# Mutating a nanobody against glutamate 5-kinase

The target was glutamate 5-kinase from the Terrabacteria group, possibly a single domain of it.

Target sequence: MGTRFFSRDQGLGAFKLWLLHGKPVSGRVYVDEGAARAVCCNASLLPVGITGVEGSFSAGDAVSVCDQEGRELARGIVDYSSEELEAVKGLRSQEAAEVLPHTSPDAIHRDYLVLVE

Starting nanobody, numbered sequentially: EVQLVESGGGVVQPGGSLRLSCAASGFAVSKAVMYWYRQAAGIERELIASIFSTGDPAYVDSVKGRFTISRDNSENTMYLQMNSLRAEDTGLYYCAALLLSSGRRPSGRRKYWGQGTLVTVSS

The predicted pose of the binder on its target:
């Protein structure tokens, strides 16, 4: 289930608190400098910007989004399992379709991505 | 040295069945994502099925329900059981492997290909 239905103002705050403090993360996703900047500017995390994956998780799980130094930038709900992300990391969407029968445009949609600090 | 060797291709009538094998060496099939691709004449190679290290399979819609991907970890071999074959299934079938890597640092993609085995579906 991931996200409960809330009013606009209450829902965003409660979701952020739940993701940052209530839900344990199942793994880590490491991103390049461009993706780190994009995430900090309220953009979705795309597979092409992912450089590394740690942990074992399923689509719908919470993960930590980290820069290349290992600093946590954000947390988010992934659209891919850890193995699916390993297969598509660093690939653009056309290339991703060559290694997975079904793909999502986002690794983490911006609506399910919450900055730390 | 990583190698993938396909076998089991041949000529079969429409509606028939065929089982392809992909013998792997230089890595454990249980530690890779394994794939079947096919290439018809004049067309780009297309992914048709995959099997994850967990054993979970995935298929493109055109083969779903007719083809079954599987593996035997003790034989280090992947298989493709193809049933209800059609003329459009004719082509060169390749196995491929993506060796998994984990960690925070960028790593190269370690994808390897077999040479292919020919499947011809004709009456």
């Amino acid at each position: 289930m991931g996200t409960r239905f809330f009013s606009r103002d209450q829902g965003l705050g409660a979701f952020k608190l739940w993701l940052l403090h209530g839900k344990p993360v199942s793994g880590r996703v490491y991103v390049d400098e461009g993706a780190a900047r994009a995430v900090c500017c309220n953009a979705s995390l795309l597979p092409v910007g992912i450089t590394g994956v740690e942990g074992s998780f399923s689509a719908g799980d919470a993960v930590s989004v980290c820069d290349q130094e290992g600093r946590e930038l954000a947390r988010g709900i992934v659209d891919y399992s850890s193995e699916e992300l390993e297969a598509v990391k660093g690939l653009r969407s056309q290339e991703a379709a060559e290694v997975l029968p079904h793909t999502s445009p986002d690794a983490i949609h911006r609506d399910y991505l919450v900055l730390v600090e | 040295e990583v190698q993938l060797v396909e076998s089991g291709g041949g000529v079969v009538q429409p509606g028939g069945s065929l089982r392809l094998s992909c013998a792997a060496s230089g890595f454990a099939v249980s530690k890779a994502v394994m794939y079947w691709y096919r290439q018809a004449a004049g067309i780009e190679r297309e992914l048709i099925a995959s099997i994850f290290s967990t054993g979970d399979p995935a298929y493109v819609d055109s083969v779903k329900g007719r083809f079954t991907i599987s593996r035997d970890n003790s034989e280090n071999t992947m298989y493709l059981q193809m049933n209800s074959l059609r003329a459009e299934d004719t082509g060169l079938y390749y196995c491929a492997a993506l060796l998994l890597s984990s960690g925070r640092r960028p790593s190269g993609r370690r994808k390897y290909w077999g040479q292919g085995t020919l499947v011809t579906v004709s009456s």

Binding was judged from predicted structures, so structures and outcomes alike were computed rather than measured.

## 1. F52→K, R109→I

This pair was predicted to destabilize the complex. Binder F52, in CDR2, had rested against target E83, E84 and L100, while R109, in CDR3, had hydrogen-bonded to the target's A87 backbone and touched its L91. The mutant could not be placed reliably, so lost aromatic packing and lost hydrogen bonding were only possible causes.

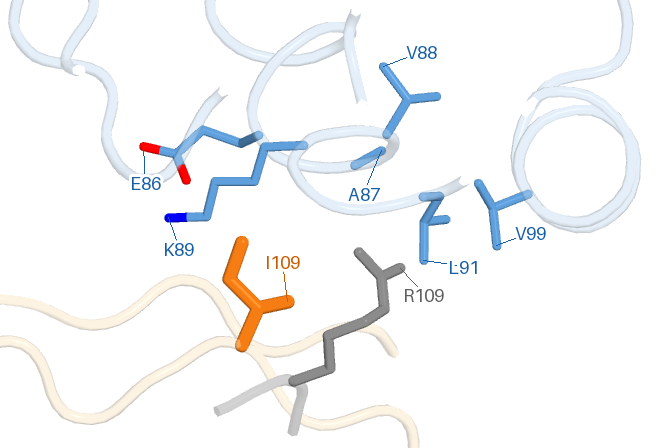
R109→I overlaid on the earlier pose, with the old side chain gray, the new one orange and target residues, including A87 and L91, blue. Only one of the repeated predictions is pictured each time, with dashes for its possible hydrogen bonds; a bond that most other predictions lack is treated as absent in the text.

## 2. F52→K, L100→R

These mutations were also predicted to destabilize the starting complex. Binder L100 had lain against target E83, as had F52. Two positive charges might seem suited to this acidic patch, but no dependable pose emerged, suggesting that charge could not replace hydrophobic packing here.

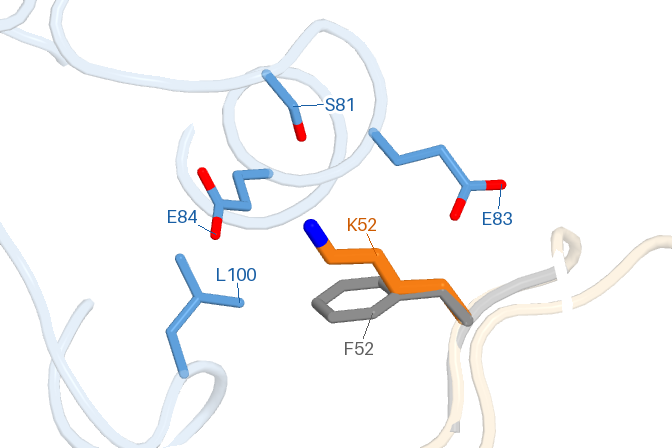
F52→K overlaid on the earlier pose, beside target E83, E84 and L100.

## 3. T54→S, L98→I

The prediction for this pair was a less stable complex. Binder T54 had only grazed target E83, whereas L98 had packed against target A87. Isoleucine branches closer to the backbone and may have fitted poorly, but the mutant's position was too uncertain to tell.

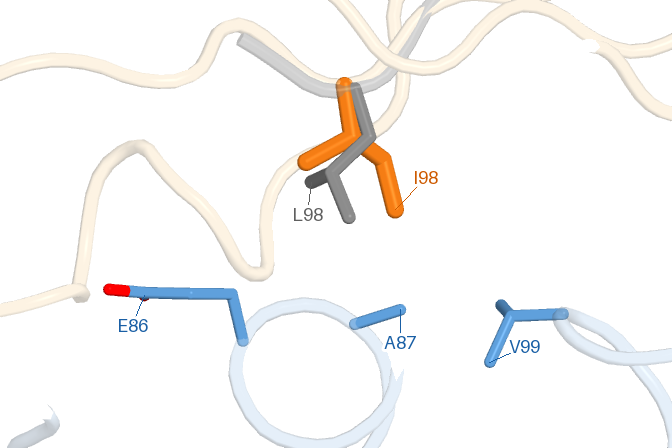
L98→I overlaid on the earlier pose, near target E86, A87 and V99.

## 4. S53→E, G103→L, R104→H

Together, these were predicted to destabilize the complex, leaving the starting design as the current lead. Binder S53 had hydrogen-bonded to target E83, G103 had paired backbones with target V53, and R104 had engaged target Y30 and E69. Without a reliable pose, repulsion between glutamates and loss of glycine's flexibility remained conjectures.

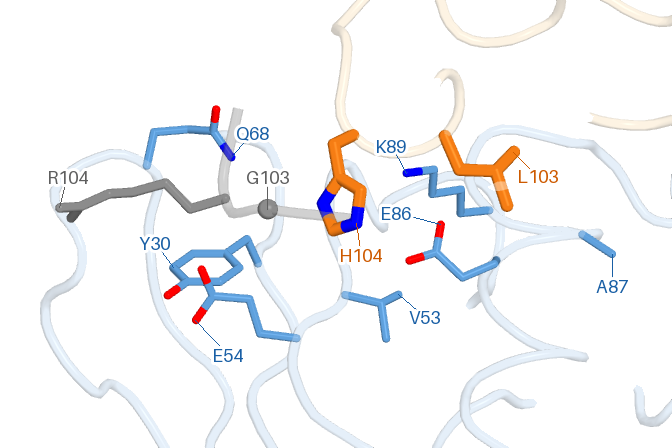
R104→H and G103→L overlaid on the earlier pose, near target Y30, V53 and E54.

## 5. A32→L, K111→M

This mutant was predicted to stabilize the complex and became the current lead. Binder position 32 made no steady contact before or after, and M111 merely brushed target V99, where lysine had brushed both E98 and V99. Elsewhere, binder S50 gained packing against target P101, and the S101 backbone bonded to target K89. The benefit may therefore have been indirect.

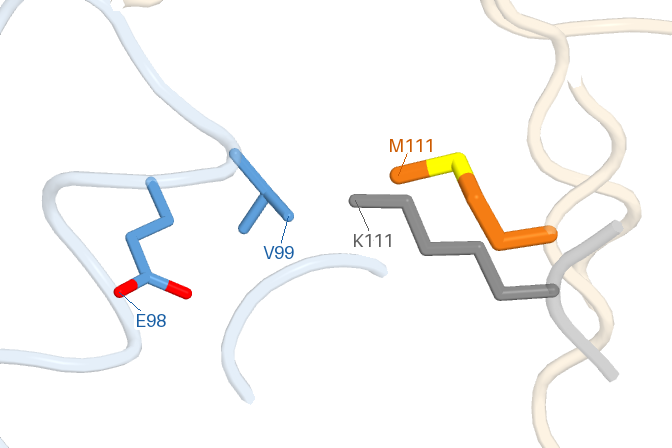
K111→M beside target E98 and V99.

## 6. R104→Y, R105→K, P106→L

Strong destabilization was predicted for these CDR3 mutations. Binder R104 had packed against target Y30 and E69 and hydrogen-bonded to target E54, Q68 and E69. Binder P106 had rested on target T51 and K89, while R105 scarcely reached target Q68. No trustworthy pose remained, perhaps because arginine's hydrogen bonds and proline's rigidity were removed together.

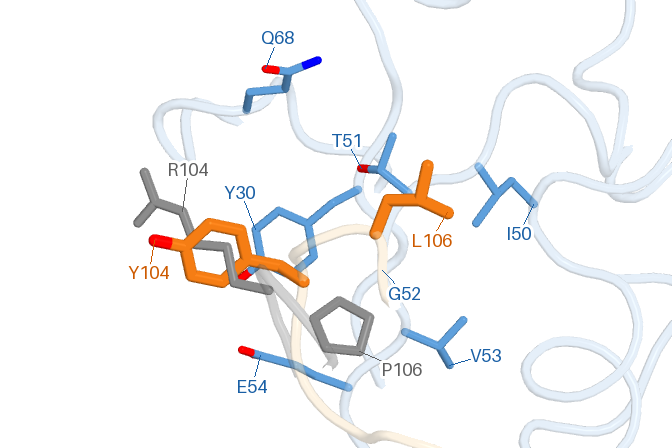
R104→Y and P106→L near target Y30, T51 and Q68.

## 7. L100→T, R109→N, M111→K

These mutations were predicted to stabilize the complex and joined L32 in the current lead, restoring K111. Binder T100 kept leucine's contact with target E86 but not A87. N109 exchanged arginine's contacts with target A87 and L91 for hydrogen bonds to the target's E86 backbone and K89. Binder K111 stayed peripheral, L47 gained packing against target E98, and R104 lost its bond to target E54. Short polar side chains plausibly suited this charged patch, though none was tested alone.

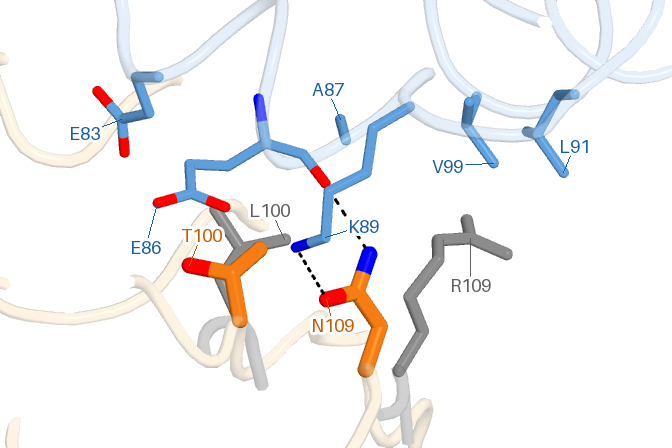
R109→N and L100→T near target E86, A87 and K89.

## 8. S53→K, S101→T

A more stable complex was predicted, and both mutations were carried forward. Binder K53 gave up serine's side-chain bond to target E83 but kept the backbone bond, lay along E83 and formed a salt bridge with target E86. Binder T101 retained the backbone bond to target K89, and T54 gained one to target E83. Lysine's reach and charge offered a likely explanation, although threonine may have contributed.

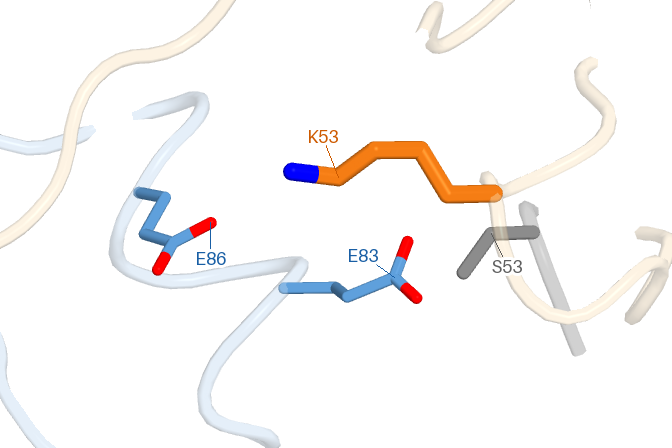
S53→K beside target E83 and E86.

## 9. T54→S, R104→P, P106→S

This combination was predicted to destabilize the complex. The new serines added hydrogen bonds, S54 to target E83 and S106 to target T51 and K89. However, binder P104, packed against target Y30 and E54, lacked arginine's bonds to the target's Q68 and E69 backbones and its salt bridge with E69. Binder K53 also lost its hold on target E83, which now lay near the like charge of binder D56. The losses apparently outweighed the gains.

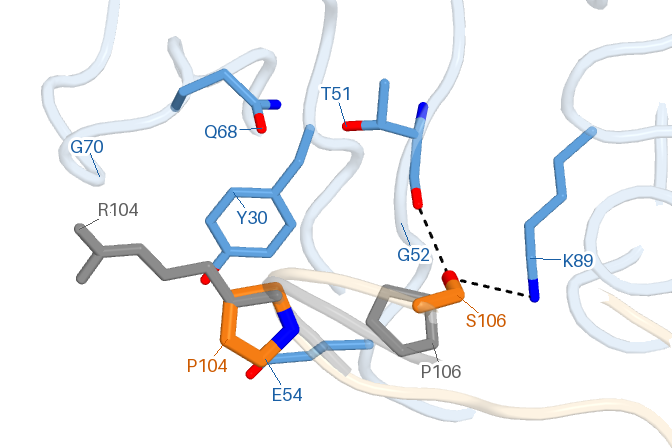
R104→P and P106→S near target Y30, T51, E54 and K89.

## 10. L98→I, T101→S

These two conservative mutations were predicted to destabilize the complex sharply. Packing at binder position 98 shifted from target A87 to V99, while S101 preserved the backbone bond to target K89. As in mutant 3, isoleucine was a suspect, but the contacts did not explain so large a loss.

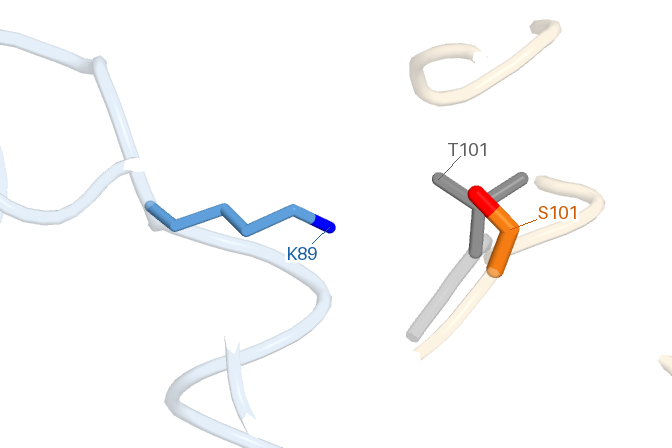
T101→S beside target K89.

## 11. R105→L, N109→H

The modelled complex was greatly destabilized by this pair. In the current lead, binder R105 bonded to the target's Q68 backbone and formed a salt bridge with its E69, while N109 linked target E86 and K89. Leucine's side chain cannot make polar contacts, and histidine may have been too bulky, but no convincing pose was available to check.

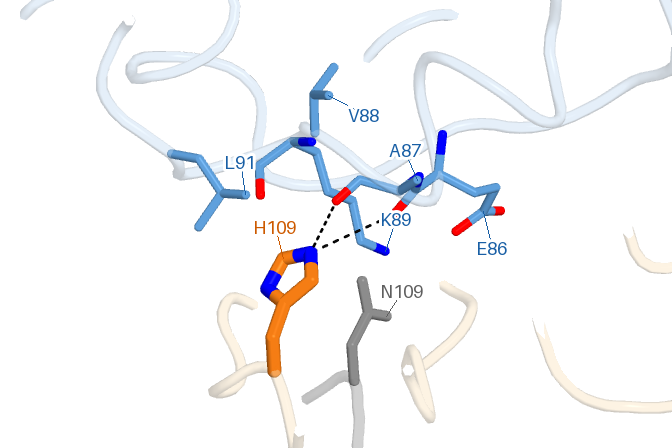
N109→H near target E86, K89 and L91.

## 12. V33→I, T54→S

Predicted to stabilize the complex, this mutant became the current lead. Binder I33 grazed target E83 and A87, where valine had grazed only E83. S54 lost threonine's backbone bond to target E83 and kept just a faint contact. These changes did not account for the gain.

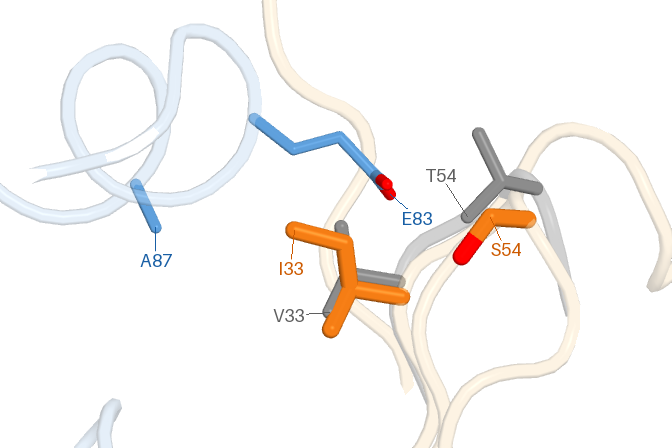
T54→S and V33→I beside target E83 and A87.

## 13. S54→G, L98→Q

Here the prediction was marked destabilization. Binder G54 regained a backbone bond to target E83, Q98 replaced packing against target A87 with a bond to its backbone, and I33 settled against that alanine. Meanwhile, binder Y35 lost its hydrogen bond to target V99, and S50 and K53 lost packing against target P101 and E83, respectively. A polar residue at 98 or a looser CDR2 may have disturbed the wider fit.

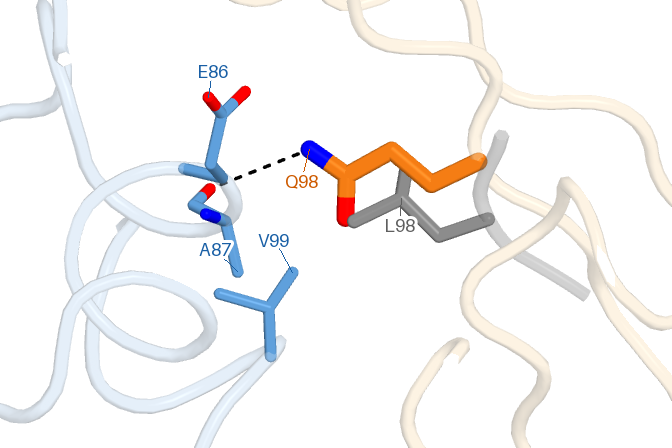
L98→Q near target E86, A87 and V99.

## 14. I33→Y, S54→R, G103→H

These three enlargements were predicted to destabilize the complex severely. Binder I33 and S54 had made only glancing contacts, while G103 had paired with the target's V53 backbone. The mutant had no reliable placement. Crowding was one possibility, since a light contact need not mean spare room.

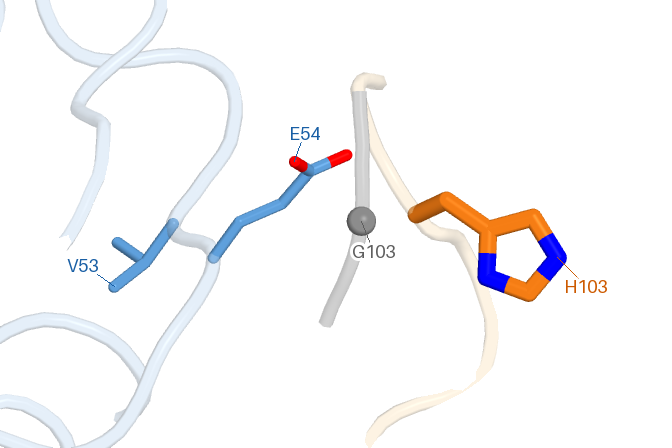
G103→H beside target V53 and E54.

## 15. A58→T, T101→Y

The complex was predicted to lose stability with this pair. Binder T58 still lay against target P101, and Y101 kept the backbone bond to target K89. Binder S50, however, no longer packed against target P101, perhaps because the larger threonine shifted the fit around that proline.

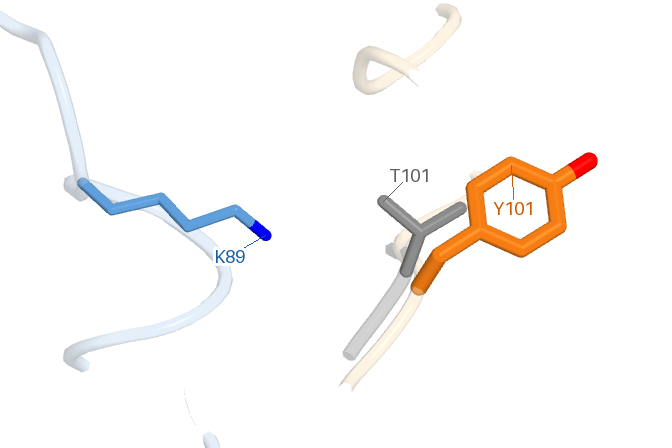
T101→Y beside target K89.

## 16. F52→R, K53→Y, R104→T

This mutant was predicted to destabilize the complex strongly. It removed the aromatic ring lying against target E83, E84 and L100, the lysine paired with target E86, and the arginine bonded to target Q68 and E69. No credible pose emerged, and the effects could not be separated.

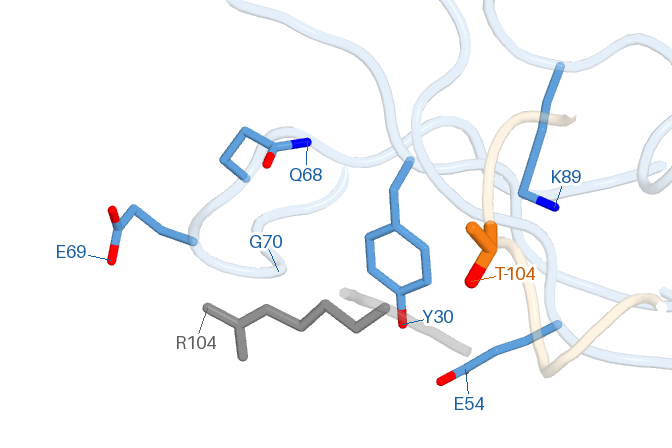
R104→T overlaid on the earlier pose, near target Y30, Q68 and E69.

## 17. Y35→D, S54→D

A far less stable complex was predicted for the two aspartates. Binder Y35, in CDR1, had covered target V99 and bonded to its backbone, while S54 had sat near target E83. The new pose was uncertain, but losing the ring and adding negative charge opposite an acidic surface were both plausible penalties.

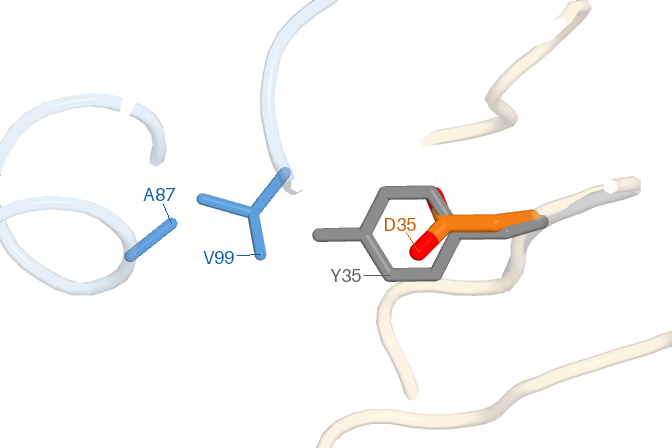
Y35→D overlaid on the earlier pose, near target A87 and V99.

## 18. K53→S, R104→Y

These mutations were predicted to destabilize the complex greatly. Binder S53 hydrogen-bonded to target E83 but lacked lysine's packing there and its salt bridge with target E86. Y104 engaged target Y30 and Q68 but, unlike arginine, missed E69. Binder T100 and N109 also lost hydrogen bonds to target E86 and K89, respectively, suggesting that the polar contacts depended on one another.

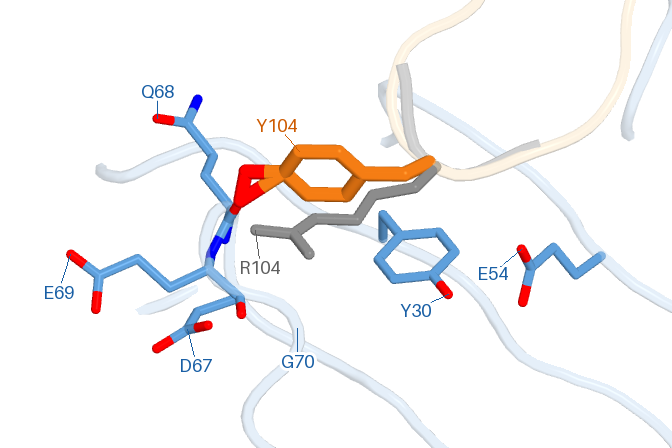
R104→Y near target Y30, Q68 and E69.

## What the predictions favored

Mutant 12 was the best design overall, with a predicted complex far more stable than the starting one. It carried A32→L, V33→I, S53→K, T54→S, L100→T, S101→T and R109→N.

Final sequence: EVQLVESGGGVVQPGGSLRLSCAASGFAVSKLIMYWYRQAAGIERELIASIFKSGDPAYVDSVKGRFTISRDNSENTMYLQMNSLRAEDTGLYYCAALLTTSGRRPSGNRKYWGQGTLVTVSS

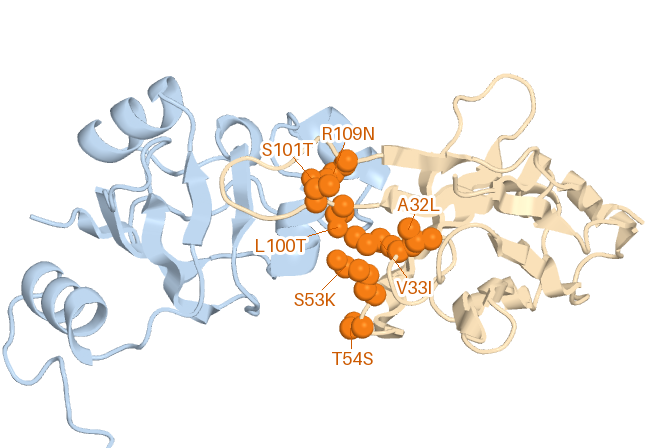
The whole final complex, with the target pale blue, the binder pale orange and side chains that differ from the start as orange spheres.

The predictions favored keeping the binder's aromatic and hydrophobic contacts: Y35 on target V99, F52 on target E83, E84 and L100, and L98 on target A87. Binder Y37 bonded to the target's E98 backbone, while L47, S50, a small A58 and V60 surrounded target P101.

Around these, the favored binder had a long positive side chain at 53 for target E86, short polar ones at 100 and 109 for target E86 and K89, and threonine at 101. It retained G103 for backbone pairing with target V53, R104 for target Y30, Q68 and E69, and P106 against target T51 and G52.

Because mutations always came in groups, lessons about single positions remained inferences. With that caution, the predictions argued against replacing binder F52, L98 or R104, enlarging G103, introducing acids opposite the target's glutamates, or trading established packing for extra hydrogen bonds.